# Tuning a nanobody against a SprT-like protein

The target, a SprT-like domain-containing protein from Nostocales: MEDWQVFCTQWQQRLKLQDWDVNVKIVSLREMGESLSGSVTYNIGKKIADIKLIKPEDYPCDSMRPQDMEETLVHELLHLHFAPLGIENDTPEQLAEEQAINALAKALIQFKRSTTPMENFPEG

The starting nanobody: QLQLVESGGGLVQAGGSMRLSCAASRNVYGYYVGWHRQAPGKQRELVAKIIREYTDYADSVKGRFTISRDNTKNTVYLQMNSLKVEDTAVYYCAARGRYSMDPYWGQGTQVTVSS

Folding the sequences together gives this model.
């Protein structure tokens, strides 16, 4: 069994997010509350965050991409660097943030895996 | 700041219907919006939620309650049908942004179902 809280702590070190208290939980689709592979909620003042990762059984079966839970974790953690911007929902700024985070998370995962080849999930 | 004002509560006979409204001070389409209720001496419980097109309900109200949103009026509704005495509670509207841990709450509206 993978310990996602340990993975989170390790990625917080790589991402320079050690000042955040981050909790990670693997959740059902109902607990996630919408069709997301992951989510993050946070309090900037207290520097606490909760990350939810969708459990494999509930990952959308019609997805064009296979699930990569570690990449999703990195994606959600990267939001913490942008949190002080206070970006509003459904804005061009939010779209730009998501696109940047998607690219950064993919690159960081590829870099980590190229130096420690455990499993390779290239996605194009 | 997001402000929420509930309305539409009151006294209703068992088996009856009632619609609650939650007027928001701005558009809440991308917000997680929920209806909660609290009966005397009980913990507040989520009964229905909506985010974009996704809705979900507590098992105790499924099939009887419907949550909906009118974005042109910045209003979220709770349609309550086949009301039971055990639905008696103060109903609260809550909304939070996608990333926020803490919701904004309305003041609540009393719903009383008499037999």
């Amino acid at each position: 069994m993978e310990d996602w809280q340990v993975f989170c702590t390790q990625w917080q070190q790589r991402l320079k997010l050690q000042d955040w208290d981050v909790n990670v939980k693997i959740v059902s689709l109902r607990e996630m509350g919408e069709s997301l592979s992951g989510s993050v909620t946070y309090n900037i003042g207290k520097k606490i965050a909760d990350i939810k990762l969708i459990k494999p059984e509930d990952y959308p079966c019609d997805s064009m991409r296979p699930q990569d839970m570690e990449e999703t974790l990195v994606h959600e953690l990267l939001h913490l660097h942008f949190a002080p911007l206070g970006i509003e929902n459904d804005t061009p700024e939010q779209l730009a943030e998501e696109q940047a985070i998607n690219a950064l998370a993919k690159a960081l995962i590829q870099f980590k895996r190229s130096t420690t080849p455990m499993e390779n999930f290239p996605e194009g | 700041q997001l402000q929420l004002v509930e309305s539409g509560g009151g006294l209703v006979q068992a088996g009856g219907s009632m619609r609650l409204s939650c007027a928001a001070s701005r558009n809440v389409y991308g917000y997680y919006v929920g209806w909660h209720r609290q009966a005397p001496g009980k913990q507040r419980e989520l009964v229905a939620k909506i985010i974009r097109e996704y809705t979900d309900y507590a098992d105790s109200v499924k099939g009887r309650f419907t949550i909906s949103r009118d974005n042109t009026k910045n209003t979220v509704y709770l349609q309550m049908n086949s009301l039971k005495v055990e639905d008696t509670a103060v109903y609260y509207c809550a909304a939070r942004g996608r990333y926020s841990m803490d919701p904004y709450w309305g003041q609540g509206t009393q719903v009383t179902v008499s037999s």

The target site includes helical R30, a loop carrying E34, strand residues G38–N43 and I48–D50, and an acidic loop at I87–D90, along with helical H79, Q94 and E98. Both chains are numbered sequentially, without an antibody scheme, and all mutations are in the binder.

Every structure and binding verdict here comes from computation rather than experiment. Each candidate is compared with the working design, the best one so far.

## 1. Y29→R/Y31→L/D56→E

Q: In CDR1, Y29 grazes target D90, and Y31 grazes target E88 and N89. CDR2's D56 packs against target R30 in a salt bridge. Is the Y29→R/Y31→L/D56→E candidate predicted to bind more tightly than the starting design?

A: No, predicted binding is essentially unchanged, so the starting design stays. R29 still grazes target D90, L31 has no stable contact, and E56 leaves target R30 to brush G33. Binder R98 gains packing against target N89, so gains and losses may cancel.

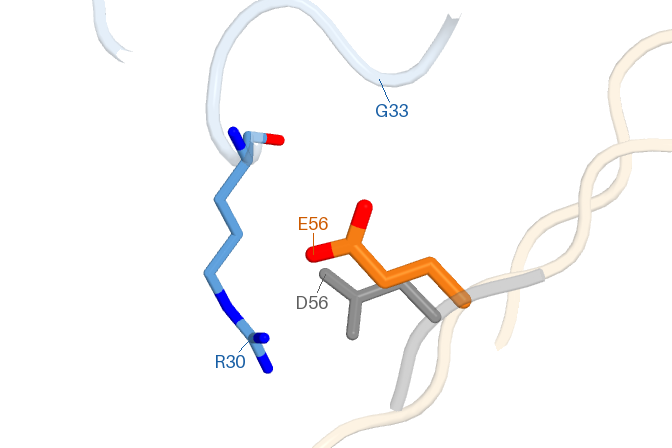
D56→E, with the old side chain in gray, the new one in orange and target R30 and G33 in blue. Only one of the repeated predictions is pictured each time, with dashes for its possible hydrogen bonds; some don't hold up in repeat predictions, and the text doesn't count them.

## 2. Y54→R

Q: CDR2's Y54 rests against target G33 and E34. Is the target expected to be bound less tightly after Y54→R?

A: Yes, less tightly in the model, and the mutation is dropped. R54 hydrogen-bonds to target S35, but binder D56, Y57 and D59 all lose their bonds to target R30. An added positive charge may repel that arginine.

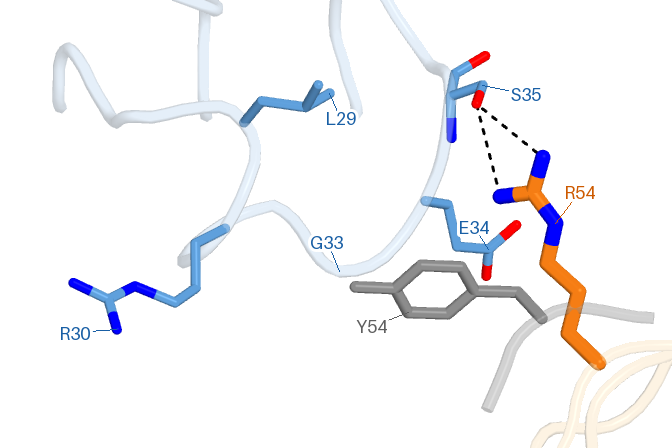
Y54→R with target R30, G33, E34 and S35.

## 3. Y99→W

Q: CDR3's Y99 packs against target V40, Y42 and H79, pairs backbones with Y42, and hydrogen-bonds to target Q94 and E98. Is the Y99→W candidate a tighter or a looser predicted binder?

A: Looser by prediction, so tyrosine stays. W99 keeps the packing and backbone pairing and also leans on target Q94, but the hydrogen bonds to Q94 and E98 vanish. A larger ring apparently cannot replace the tyrosine hydroxyl.

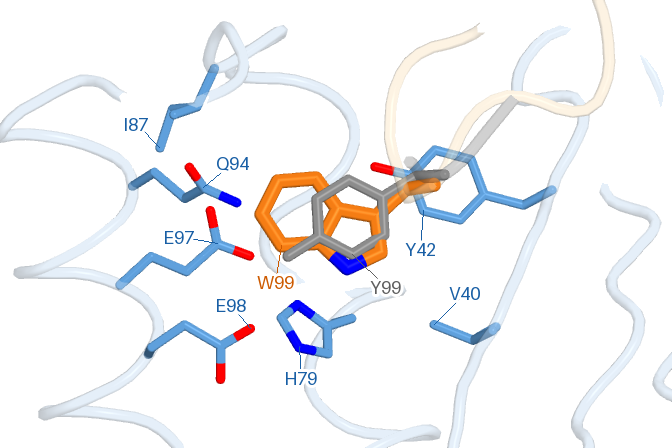
Y99→W with target V40, Y42, H79, Q94 and E98.

## 4. S100→Q

Q: CDR3's S100 only brushes target T41 and Y42. Which direction does predicted affinity move with S100→Q?

A: Upward, and Q100 joins the working design. It brushes the same residues, so contacts do not explain the computed gain. Glutamine may suit the extended backbone that its neighbors use to pair with the target strand.

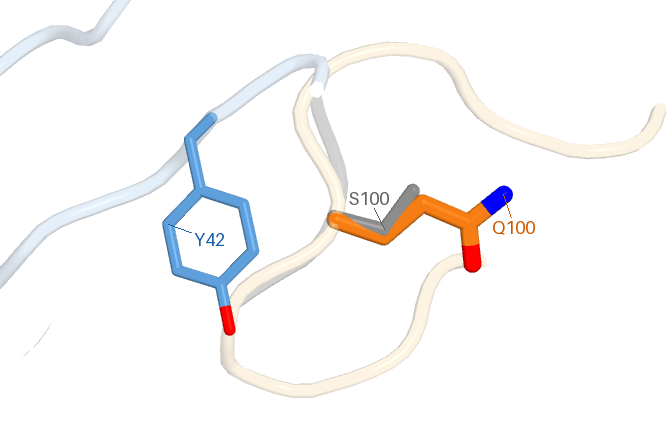
S100→Q beside target Y42.

## 5. Y57→E

Q: CDR2's Y57 hydrogen-bonds through its backbone to target R30. What does Y57→E do to predicted affinity?

A: It raises it, and E57 is carried forward. The backbone bond persists and no new contact appears. Longer-range attraction between glutamate and target R30 is one possible reason.

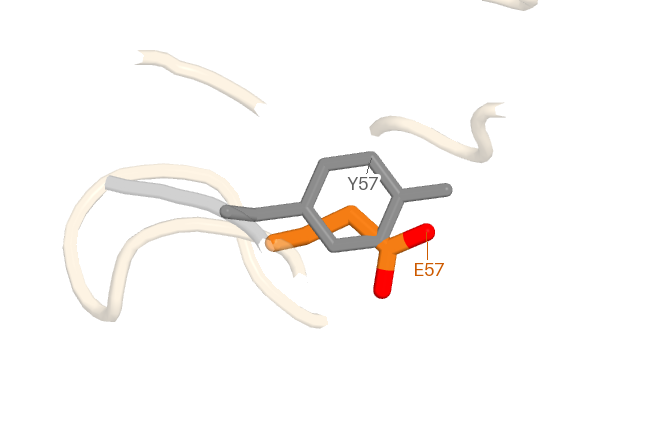
Y57→E, with no target residue near enough to draw.

## 6. R96→K

Q: CDR3's R96 makes glancing contact with target T41. Is the R96→K candidate predicted to bind more tightly than the working design?

A: No, predicted binding is weaker, and arginine stays. K96 keeps both the charge and the glancing contact, so the interface offers no clear explanation. Arginine might help support the loop's shape.

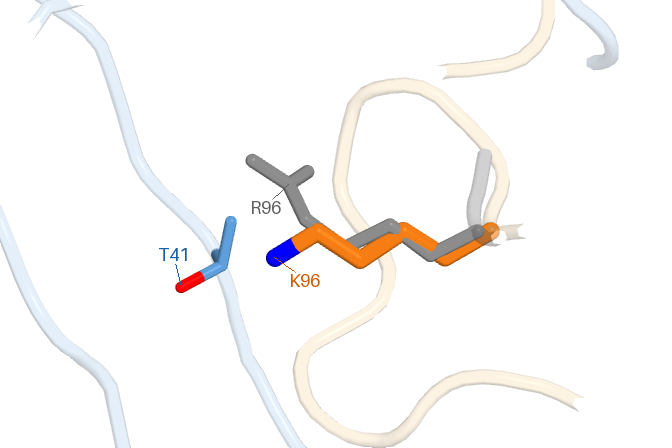
R96→K beside target T41.

## 7. G30→Y/Y32→R/Y54→H

Q: In CDR1, G30's backbone hydrogen-bonds to target N89, and Y32 hydrogen-bonds to target E34. CDR2's Y54 lies against target G33. Is the target expected to be bound less tightly after G30→Y/Y32→R/Y54→H?

A: Yes, far less tightly in the model, and the candidate is discarded. Y30 packs against target N89 and D90 and hydrogen-bonds to D90, R32 forms a salt bridge with target E34, and H54 skims target G33 and S35. However, the backbone bond to target N89 goes, as does binder R52's bridge to target D90. The new contacts may displace better ones, though no single mutation can be blamed.

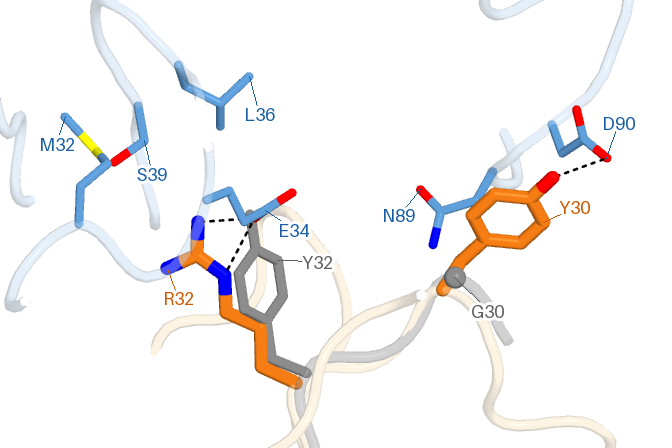
G30→Y/Y32→R with target E34, L36, N89 and D90.

## 8. Y54→S/R98→H/M101→N

Q: Binder Y54 lies against target G33, and CDR3's R98 forms a salt bridge with target E98. Binder M101 packs across target T41, Y42 and I48–D50 and pairs backbones with Y42. Is the Y54→S/R98→H/M101→N candidate a tighter or a looser predicted binder?

A: Far looser by prediction, and it is dropped. It cannot be placed reliably on the target, so its contacts are unknown. Losing methionine's broad nonpolar packing is a plausible cause, but the other mutations may contribute.

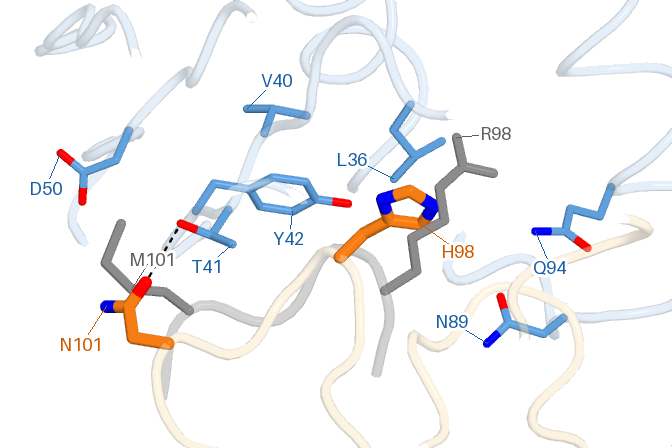
R98→H/M101→N with target T41, Y42, D50 and N89.

## 9. R52→T/R98→Y/Y99→R

Q: CDR2's R52 forms salt bridges with target E34 and D90, binder R98 forms one with target E98, and binder Y99 links the target's strand and helical residues. Which direction does predicted affinity move with R52→T/R98→Y/Y99→R?

A: Sharply downward, so the working design stands. No trustworthy binding geometry emerges. Removing the salt bridges together with tyrosine's ring and hydroxyl probably strips away too much support.

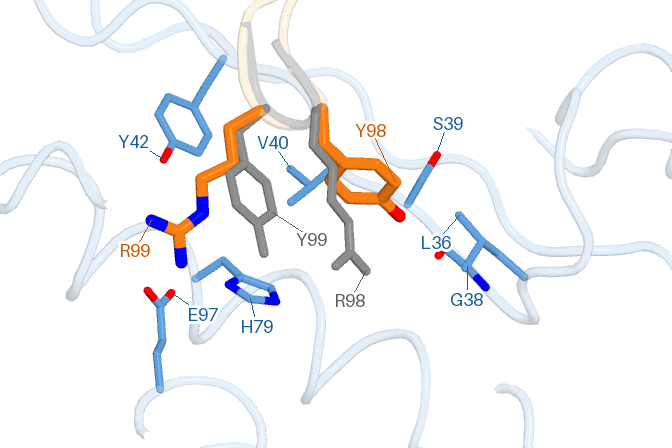
R98→Y/Y99→R laid onto the working design's pose, with target V40, Y42, H79 and E97.

## 10. I51→V

Q: CDR2's I51 packs against target E34. What does I51→V do to predicted affinity?

A: It leaves it about the same, and isoleucine stays. V51 still packs against target E34, suggesting that the smaller branched side chain is enough.

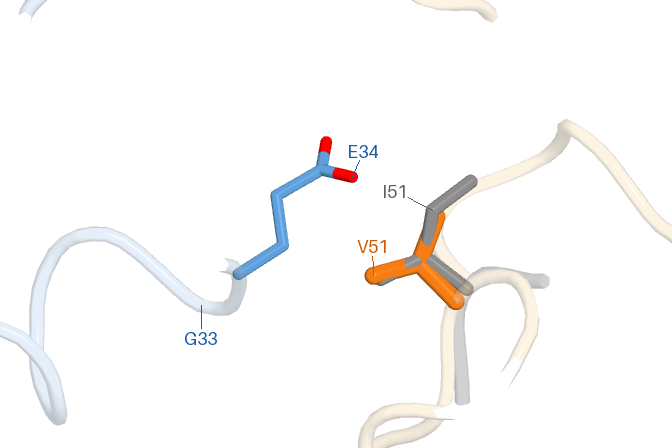
I51→V with target G33 and E34.

## 11. Y29→V/Y31→F/K49→S

Q: Binder Y29 grazes target D90, binder Y31 has no lasting contact, and CDR2's K49 hydrogen-bonds to the backbone of target R30. Is the Y29→V/Y31→F/K49→S candidate predicted to bind more tightly?

A: Yes, it is predicted to bind more tightly, and all three mutations enter the working design. None of the new residues touches the target steadily. Binder Y54 also leaves target G33, and binder R98 loses its bridge to target E98, so contacts do not account for the gain. Removing a positive charge near target R30 might help, but that mutation is not tested alone.

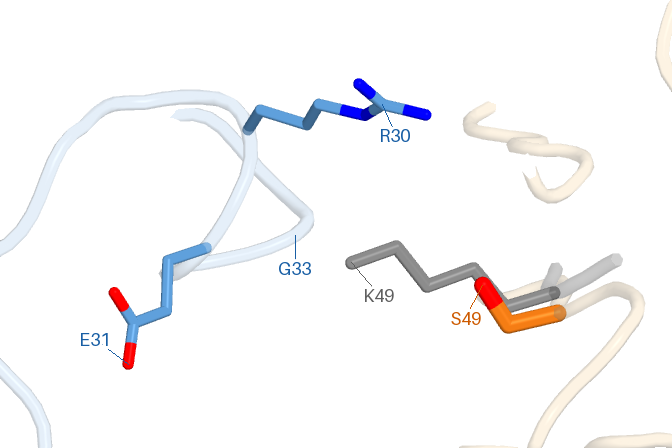
K49→S with target R30, E31 and G33.

## 12. R98→K/Y99→N/D102→P

Q: In CDR3, R98 now packs against target N89, Y99 engages target Y42, H79, Q94 and E98, and D102 hydrogen-bonds to target N43. Is the target expected to be bound less tightly after R98→K/Y99→N/D102→P?

A: Yes, far less tightly in the model, and the candidate is set aside. Its placement is too uncertain to assign contacts. Asparagine lacks tyrosine's ring and reach, and proline may distort the loop, but these effects cannot be separated.

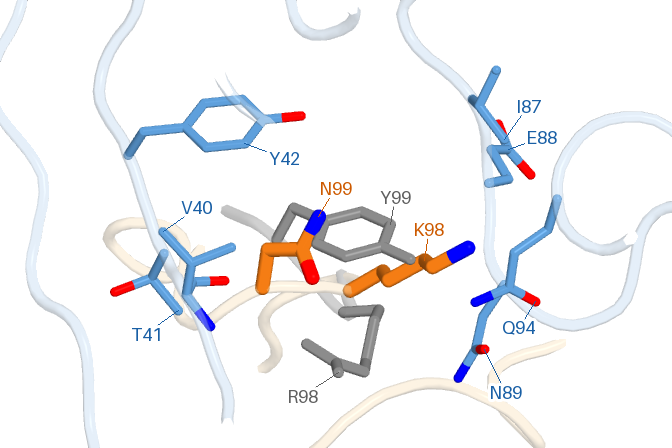
R98→K/Y99→N laid onto the working design's pose, with target Y42, N89 and Q94.

## 13. D102→T

Q: Binder D102 hydrogen-bonds to target N43. Is the D102→T candidate a tighter or a looser predicted binder?

A: Far looser by prediction, so aspartate stays. This mutation alone leaves the model without a dependable complex. Threonine is neutral and branches close to the backbone, so it may lose the bond to target N43 or reshape CDR3.

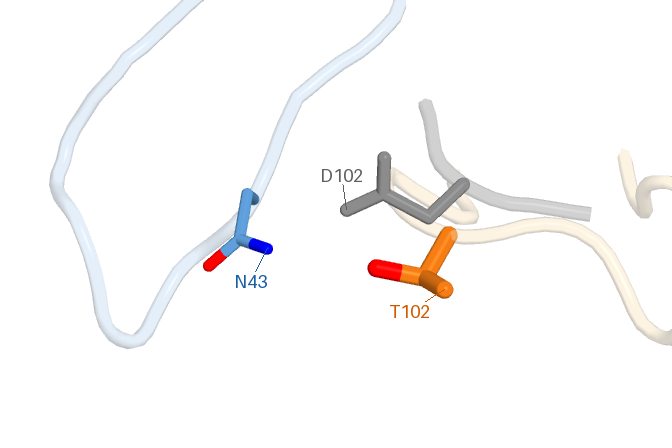
D102→T laid onto the working design's pose, beside target N43.

## 14. Y32→P

Q: Binder Y32 both packs against and hydrogen-bonds to target E34. Which direction does predicted affinity move with Y32→P?

A: Downward, and the mutation is dropped. P32 makes no stable target contact, although binder Y54 gains packing against target S35. Losing tyrosine's hold on target E34 is the likely cost.

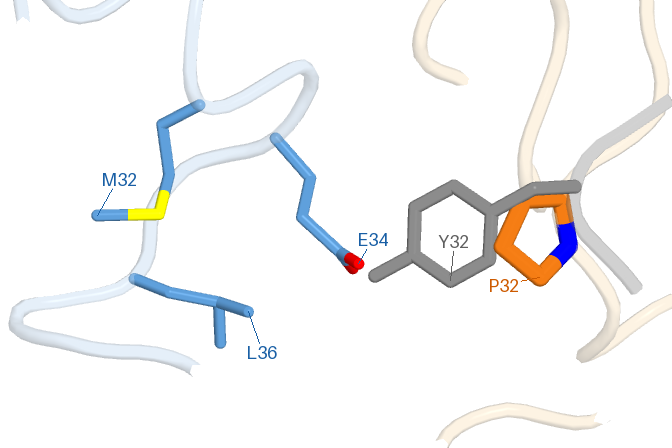
Y32→P with target M32, E34 and L36.

## 15. V29→Y/Y99→H/Q100→V

Q: Binder V29 has no lasting contact, and binder Q100 brushes target T41 and Y42. Binder Y99 packs against target Y42 and H79 and hydrogen-bonds to target Q94, E98 and the Y42 backbone. What does V29→Y/Y99→H/Q100→V do to predicted affinity?

A: It lowers it, and the working design stands. Y29 and V100 only graze the target. H99 keeps the packing and backbone pairing and adds a bond to the target V40 backbone, but loses those to Q94 and E98. Binder Y32 loses its packing against target E34, while binder R98 trades target N89 for a bridge to E98. As with tryptophan, the missing hydroxyl may matter, though here it is not isolated.

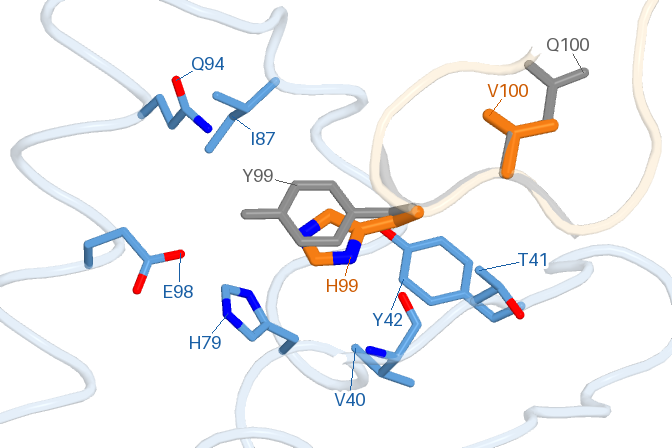
Y99→H/Q100→V with target V40, Y42, H79, Q94 and E98.

## 16. Y32→K

Q: Binder Y32 meets acidic target E34 through packing and a hydrogen bond. Is the Y32→K candidate predicted to bind more tightly?

A: No, predicted binding is far weaker, and tyrosine stays. Despite its complementary charge, K32 finds no steady partner. Binder Y54 gains packing against target S35, but binder G30 loses its backbone bond to target N89. That wider disturbance of CDR1 may explain why lysine fares worse than proline.

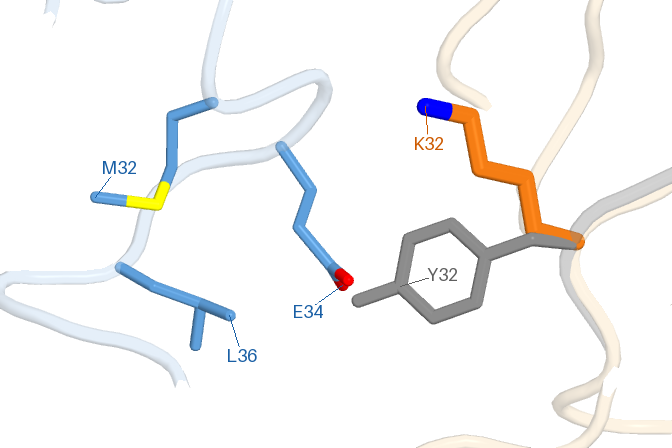
Y32→K with target M32, E34 and L36.

## What this target wants

The best design overall: QLQLVESGGGLVQAGGSMRLSCAASRNVVGFYVGWHRQAPGKQRELVASIIREYTDEADSVKGRFTISRDNTKNTVYLQMNSLKVEDTAVYYCAARGRYQMDPYWGQGTQVTVSS

It carries Y29→V/Y31→F/K49→S/Y57→E/S100→Q and is predicted to bind far better than the start, with a confidently modelled interface.

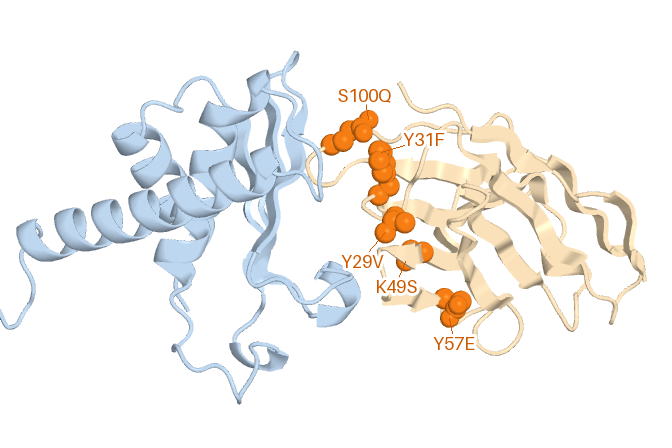
The final complex, with the target in pale blue, the binder in pale orange and the mutated side chains as orange spheres.

The predictions favor a CDR3 that pairs its backbone with target Y42. Binder position 99 does best as tyrosine, with a ring for target Y42 and H79 and a hydroxyl for target Q94 and E98. Binder M101 lays a flexible nonpolar chain across the target strands, and D102 offers a carboxylate to target N43.

Elsewhere, they favor keeping the binder's small G30 at target N89, aromatic Y32 and Y54 and a branched nonpolar residue 51 at target E34, and positive R26 and R52 facing target E88, E34 and D90. Acidic binder residues at 56, 57 and 59 appear to suit target R30. The computed gains come from side chains with little or no direct contact in the final design, while the main contact residues stay in place.

The predictions disfavor tryptophan at binder position 99, threonine at 102, arginine at 54, lysine at 96, and lysine or proline at 32. They also caution against trading an established contact for a charge that merely looks complementary.